Side-chain swaps in a minibinder for a Clostridioides difficile HTH domain-containing protein

The binder covers a mostly helical surface of its target, an HTH domain-containing protein from Clostridioides difficile. Leucines, valines and threonines lie there among asparagines and charged side chains. Read every effect on binding below as a prediction, since both structures and outcomes are computed rather than measured.

Target sequence: MNKRQENLLTTLLLKEEFINVNKIANDFECSERTIRNDCKYIDEWLSTFCNAYIKRKPNIGIKFSGDGTDKILVNQKLRGEVKRVNSELHKQVEILNLLLCNNKNLLNF

Starting binder sequence: QSERKRRILRFLKREIRKALREYQRLKKAAEENEDDDEIYIKILITFFKIQKLIKKFKSVINSQ

Predicted starting complex, target first:
Amino acid sequence: MNKRQENLLTTLLLKEEFINVNKIANDFECSERTIRNDCKYIDEWLSTFCNAYIKRKPNIGIKFSGDGTDKILVNQKLRGEVKRVNSELHKQVEILNLLLCNNKNLLNF
Amino acid sequence: QSERKRRILRFLKREIRKALREYQRLKKAAEENEDDDEIYIKILITFFKIQKLIKKFKSVINSQ
């Protein structure tokens, strides 16, 4: 699963309601077709270890559909990703400290 | 033009700092509540928000 697909899945898990595909596409700065393709991939990925899926309601939107066991299994997979993203962010913070420093060299555009 | 770029970058710096503070807050909360899955989901969402802000910041720096 790529970072956009992980972001989509985590968003649906947190909100626990139908979200309009047009709104998601705008927020993610991609097409509705891209979001629909991501949902297909996420469904395939979920099917390898649980019974959860992304439910679609025409003209309303998409929602994560799964029971408590499904959510536990998904969250276990996503906890592994937290370790990876934390390591990546630590490296970026050193660069960000230079970018967020209020000196002339970093503010000269 | 140049002033507009500086205003955008100042705004993005502020937003990045806010998101980094939230990320650190969530990490501390996760250490205290290791069984709370929602905190881990929020960490990921905050990370993706930070990535989007950094990408925008870099794009503005590199624009002519």

The 64-residue binder has two helices joined by a loop. Helix 1 runs along the target from N86 to L100, the loop meets target N75 and R79, and helix 2 spans mainly the target stretches from K3 to L14 and from L78 to L96. Each design makes one swap in the current lead, the best binder so far, beginning with the starting sequence.

1. What does F47Y do by adding a hydroxyl to a ring on helix 2? Prediction: The swap is predicted to stabilize the complex. Binder F47 rests against target V85, E88 and L89. Tyrosine stays against V85 and L89 and forms a hydrogen bond to E88, while binder I41 picks up target L14. A ring with a polar tip probably suits this spot, where nonpolar surface borders a carboxylate. This design becomes the current lead.

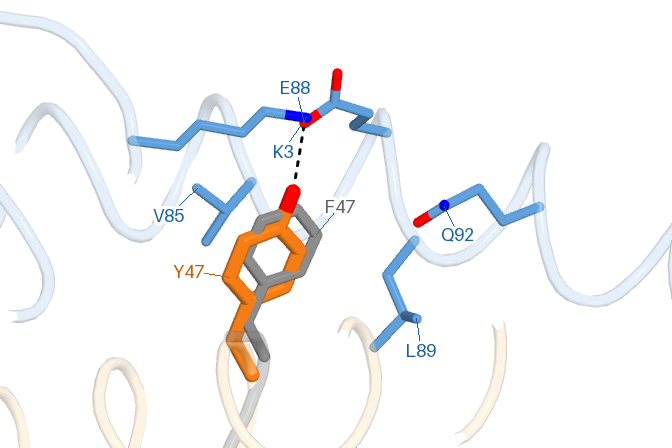
F47Y with target K3, V85, E88, L89 and Q92, showing the old side chain in gray, the new one in orange and target residues in blue. Dashes in these pictures mark polar contacts in a single prediction; a bond that most other predictions lack is treated as absent in the text.

2. What happens when D37Y puts an aromatic ring in the loop? Prediction: The complex is predicted to be less stable, so D37 stays. The aspartate touches target N75, hydrogen-bonds to it and forms a salt bridge with target R79. Tyrosine still touches N75 but makes neither polar link, and its larger surface apparently cannot repay that loss.

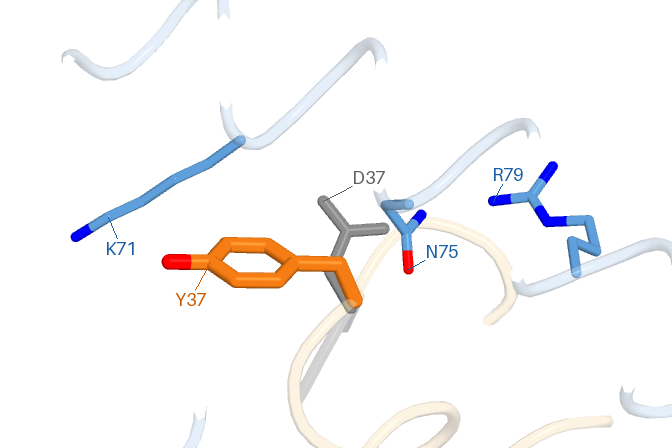
D37Y beside target K71, N75 and R79.

3. How does Y23H, a smaller ring on helix 1, compare? Prediction: Stability is predicted to be about unchanged. Like tyrosine, histidine hydrogen-bonds to target N86 and lies against target L89, which suggests that either ring can do the job. Elsewhere, binder K27 loses its hydrogen bond to N86, while binder K13 reaches target F109 and binder R17 bonds to the backbone of target N108. The current lead keeps Y23.

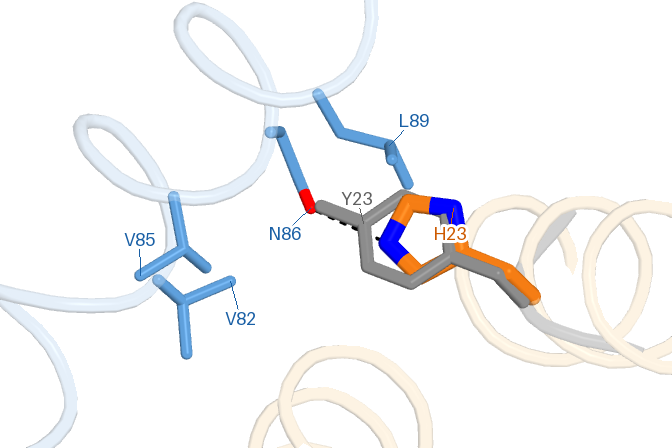
Y23H with target V82, V85, N86 and L89.

4. What follows when F48I trades a ring for a branched chain on helix 2? Prediction: This is predicted to destabilize the complex greatly, and the swap is dropped. Binder F48 lies against target K3, E6 and N7, polar residues whose carbon portions can support a flat ring. Isoleucine may cover them poorly, but the binder cannot be placed reliably, so there are no new contacts to check that against.

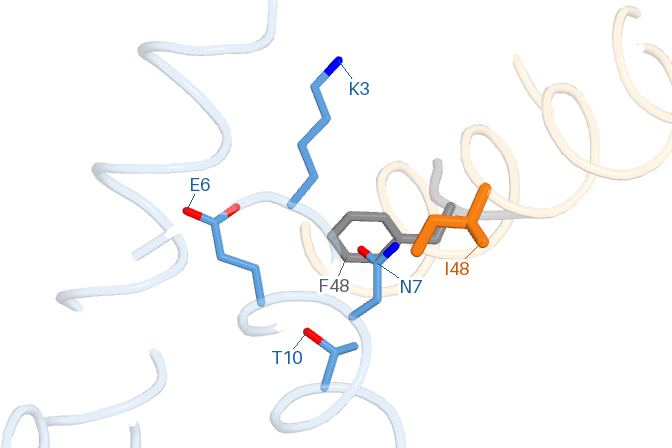
F48I with target K3, E6, N7 and T10.

5. What comes of removing a helix 2 side chain with I50G? Prediction: A large destabilization of the complex is predicted. Binder I50 makes a nonpolar contact with target L89, whereas the glycine design has no dependable bound arrangement. Glycine offers no side chain for packing and tends to loosen helices, and either effect could contribute. I50 is retained.

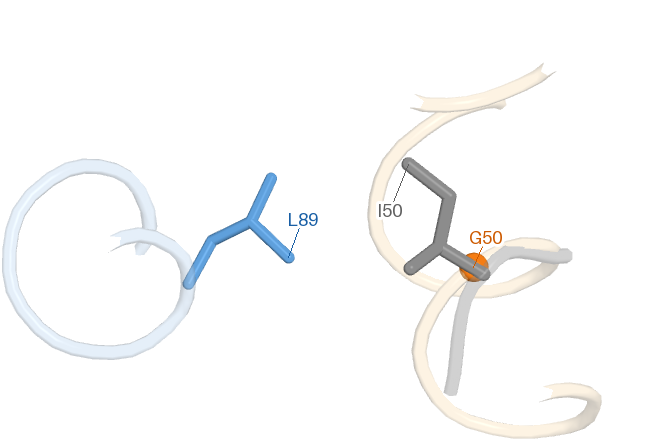
I50G next to target L89.

6. What does Q51N change by shortening an amide on helix 2? Prediction: The swap is predicted to leave stability much as it is. Both glutamine and asparagine hydrogen-bond to target Q92, so the shorter reach seems sufficient. Binder I16 and R17 also come to touch target L107, with no evident net benefit. Q51 remains in the current lead.

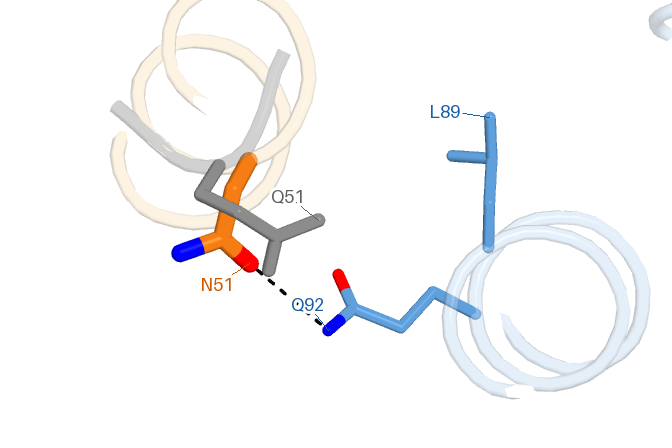
Q51N with target L89 and Q92.

7. How does I45L, which moves a side-chain branch on helix 2, fare? Prediction: Leucine is predicted to stabilize the complex. In the current lead, I45 touches target T10 and T11 but no longer L14, which it reaches in the starting design. Leucine meets all three. The two side chains are equal in size and similarly nonpolar, so the gain probably comes from shape. The current lead now carries I45L/F47Y.

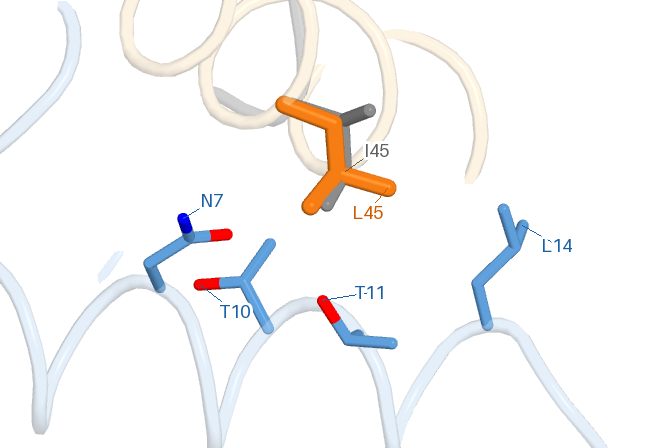
I45L among target N7, T10, T11 and L14.

8. What happens when I43R brings a positive charge to helix 2? Prediction: The swap is predicted to destabilize the complex severely and is not kept. Both side chains touch target V82, but a valine offers nothing to offset arginine's charge, which may be the cost. Binder K27 also loses its hydrogen bond to target N86, although the same loss accompanies the neutral result of design 3. The contacts alone do not explain so large a drop.

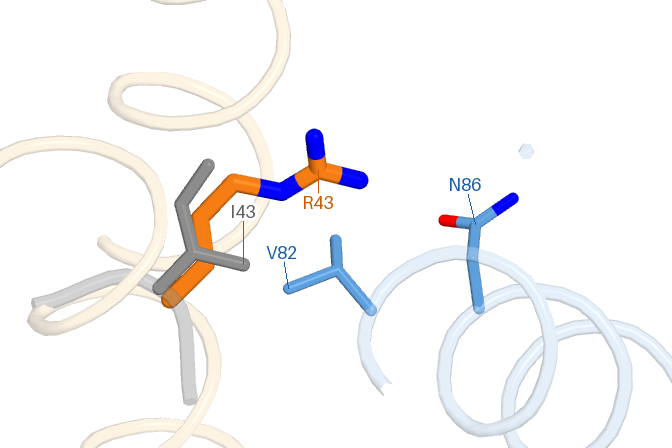
I43R with target V82 and N86.

9. What does an added hydroxyl do in F48Y? Prediction: It is predicted to destabilize the complex. Tyrosine keeps the phenylalanine's contacts with target K3, E6 and N7 and adds a hydrogen bond to E6, so the contacts do not account for the result. Possibly, stripping water from the hydroxyl costs more than the new bond returns. The current lead keeps F48.

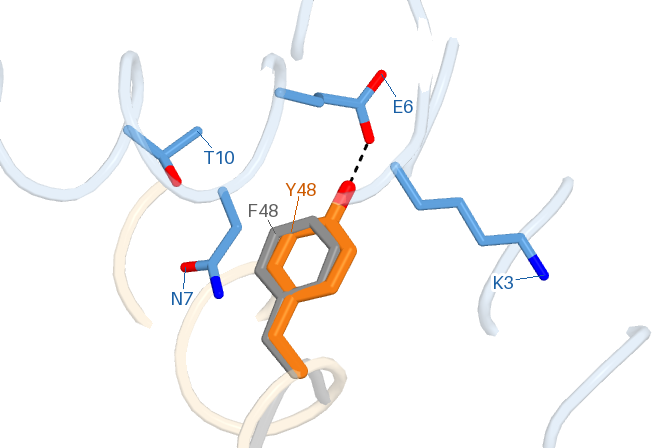
F48Y beside target K3, E6, N7 and T10.

10. How does Q51R, a longer and charged side chain on helix 2, compare? Prediction: A less stable complex is predicted, and Q51 stays. The hydrogen bond from this position to target Q92 disappears, and arginine lies against target K3, where the two positive charges likely repel. Binder K42 also leaves target L14. New links from binder F57 to target L96 and from binder K58 to Q92 do not appear to compensate.

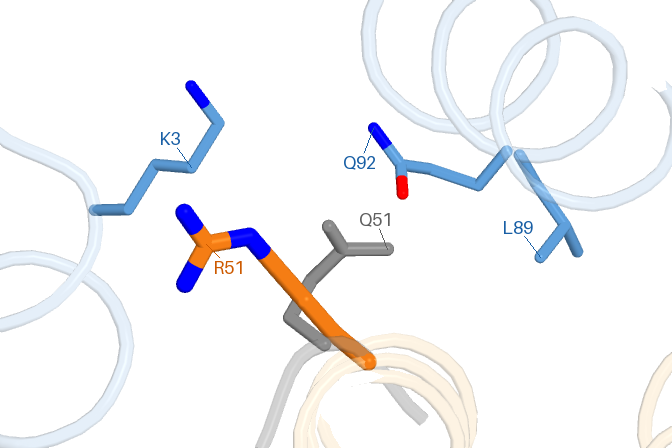
Q51R with target K3, L89 and Q92.

11. What results from enlarging the ring with F48W? Prediction: Tryptophan is predicted to destabilize the complex. Like phenylalanine it touches target K3 and N7, but it exchanges target E6 for R4. Together with the isoleucine and tyrosine designs, this suggests that the patch prefers a plain ring of phenylalanine's size. The swap is set aside.

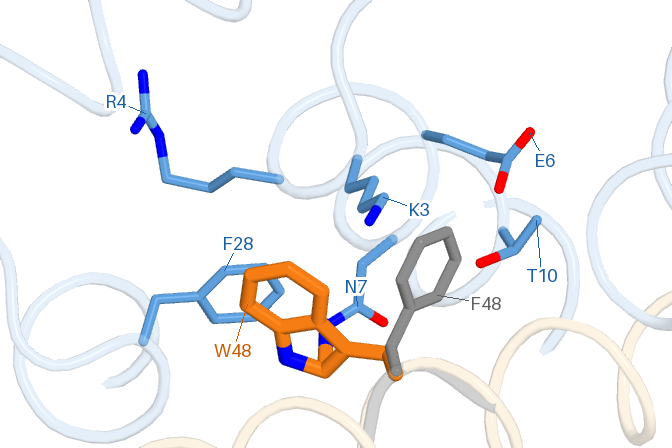
F48W among target K3, R4, E6, N7, T10 and F28.

12. What happens when Y23S puts a small polar residue on helix 1? Prediction: The complex is predicted to lose stability, so Y23 stays. Tyrosine bonds to target N86 and leans on L89, whereas serine makes no lasting contact. The binder shifts, with its L20 leaving target L89, its Y40 leaving V82 and its D37 losing a hydrogen bond to N75. New contacts form, including hydrogen bonds from binder Y40 to target R79 and binder Y47 to N86. Since histidine is tolerated here, serine probably lacks the reach and packing surface of a ring.

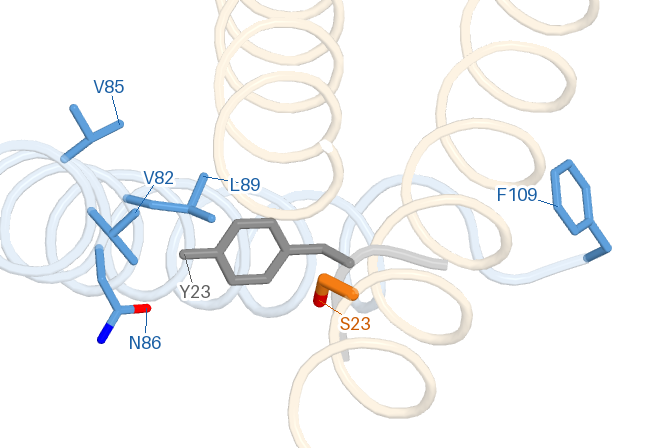
Y23S with target V82, V85, N86, L89 and F109.

13. What does I43V do by trimming one carbon on helix 2? Prediction: This swap is predicted to destabilize the complex. Valine touches target V82 just as isoleucine does, so no lost contact explains the outcome, though the shorter chain may fit less snugly. With arginine also disfavored, both size and nonpolar character seem to matter. I43 is kept.

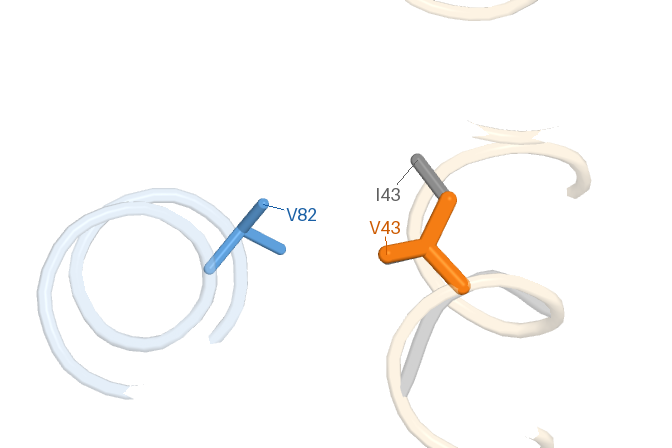
I43V next to target V82.

14. How does the design fare when K13P places a proline in helix 1? Prediction: Little change in stability is predicted. In the current lead, K13 rests on target L106. Proline only grazes target L100 and L106, while binder F57 gains contact with target L96. Proline usually strains a helix, yet no net penalty shows here, and the lysine contact may contribute little. The swap is not carried forward.

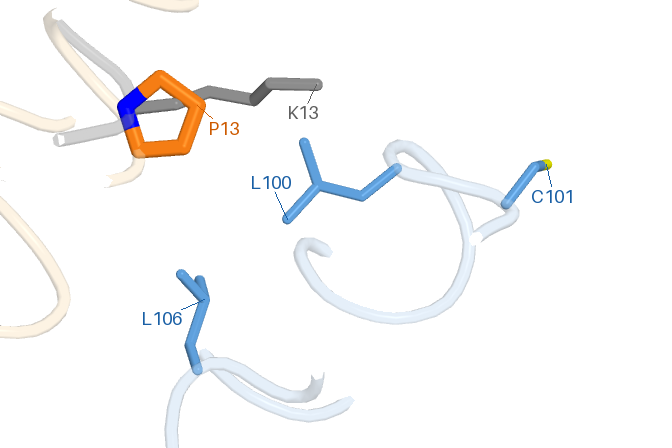
K13P with target L100, C101 and L106.

15. What follows when K27Y replaces a flexible, charged chain with a ring on helix 1? Prediction: The swap is predicted to stabilize the complex. Lysine touches target N86 and hydrogen-bonds to it. Tyrosine gives up that bond but lies against both V82 and N86, and binder Y23 now packs against N86 too. The loop also readjusts: binder E34 loses its backbone bond to target R79, and binder D37 meets target I72 and trades its earlier N75 contacts for a backbone hydrogen bond. Fuller coverage of V82 is a plausible source of the gain, though the loop may contribute. K27Y joins the current lead.

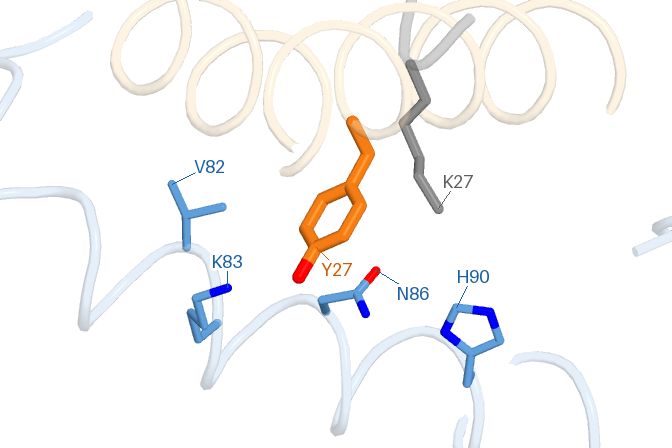
K27Y beside target V82, K83, N86 and H90.

16. What does Y40W do with a bulkier ring near the start of helix 2? Prediction: It is predicted to destabilize the complex sharply, and Y40 stays. Tyrosine sits against target N75, L78, R79 and V82, with a backbone hydrogen bond to N75. Tryptophan keeps only R79 and V82. Binder D37 and I39 lose their backbone bonds to N75 as well, and the loop returns to its earlier contacts. The larger ring probably cannot fit without disturbing the network around N75.

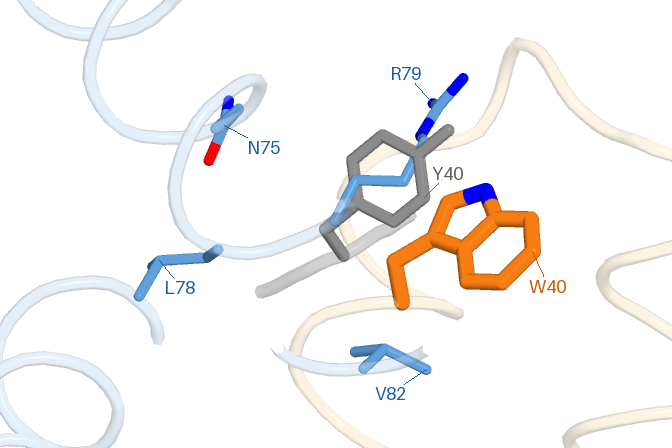
Y40W with target N75, L78, R79 and V82.

The best binder overall is design 15, carrying K27Y/I45L/F47Y. Its interface is modeled with confidence, and it is predicted to form a far more stable complex than the starting design.

Final binder sequence: QSERKRRILRFLKREIRKALREYQRLYKAAEENEDDDEIYIKILLTYFKIQKLIKKFKSVINSQ

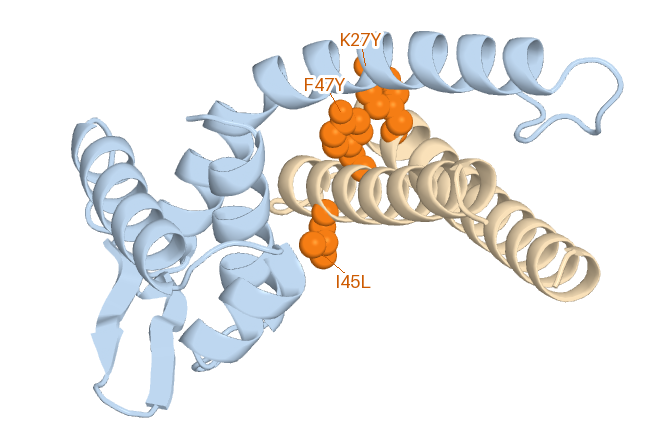
The whole final complex, with the target in pale blue, the binder in pale orange and the side chains that differ from the start as orange spheres.

What does this target want from a binder? The predictions favor a closely fitted nonpolar face on helix 2: isoleucine at 43 against target V82, leucine at 45 against T10 and L14, phenylalanine at 48 against K3, E6 and N7, and isoleucine at 50 against L89. Binder L20, I41, L44 and I54 extend the packing, although no swap tests them.

Where nonpolar and polar target surfaces meet, the predictions favor rings with polar groups: tyrosine at 47 reaching target E88, tyrosine at 27 over V82 and N86, tyrosine at 40 between N75 and V82, and tyrosine or histidine at 23 beside N86 and L89. They also favor aspartate over tyrosine at binder position 37, and a neutral amide at 51 for target Q92.

The swaps to avoid, by these predictions, put arginine at binder position 43 or 51, shrink 43 to valine, strip 23 or 50 down to a tiny residue, enlarge 40 to tryptophan, or replace F48, even with another aromatic ring.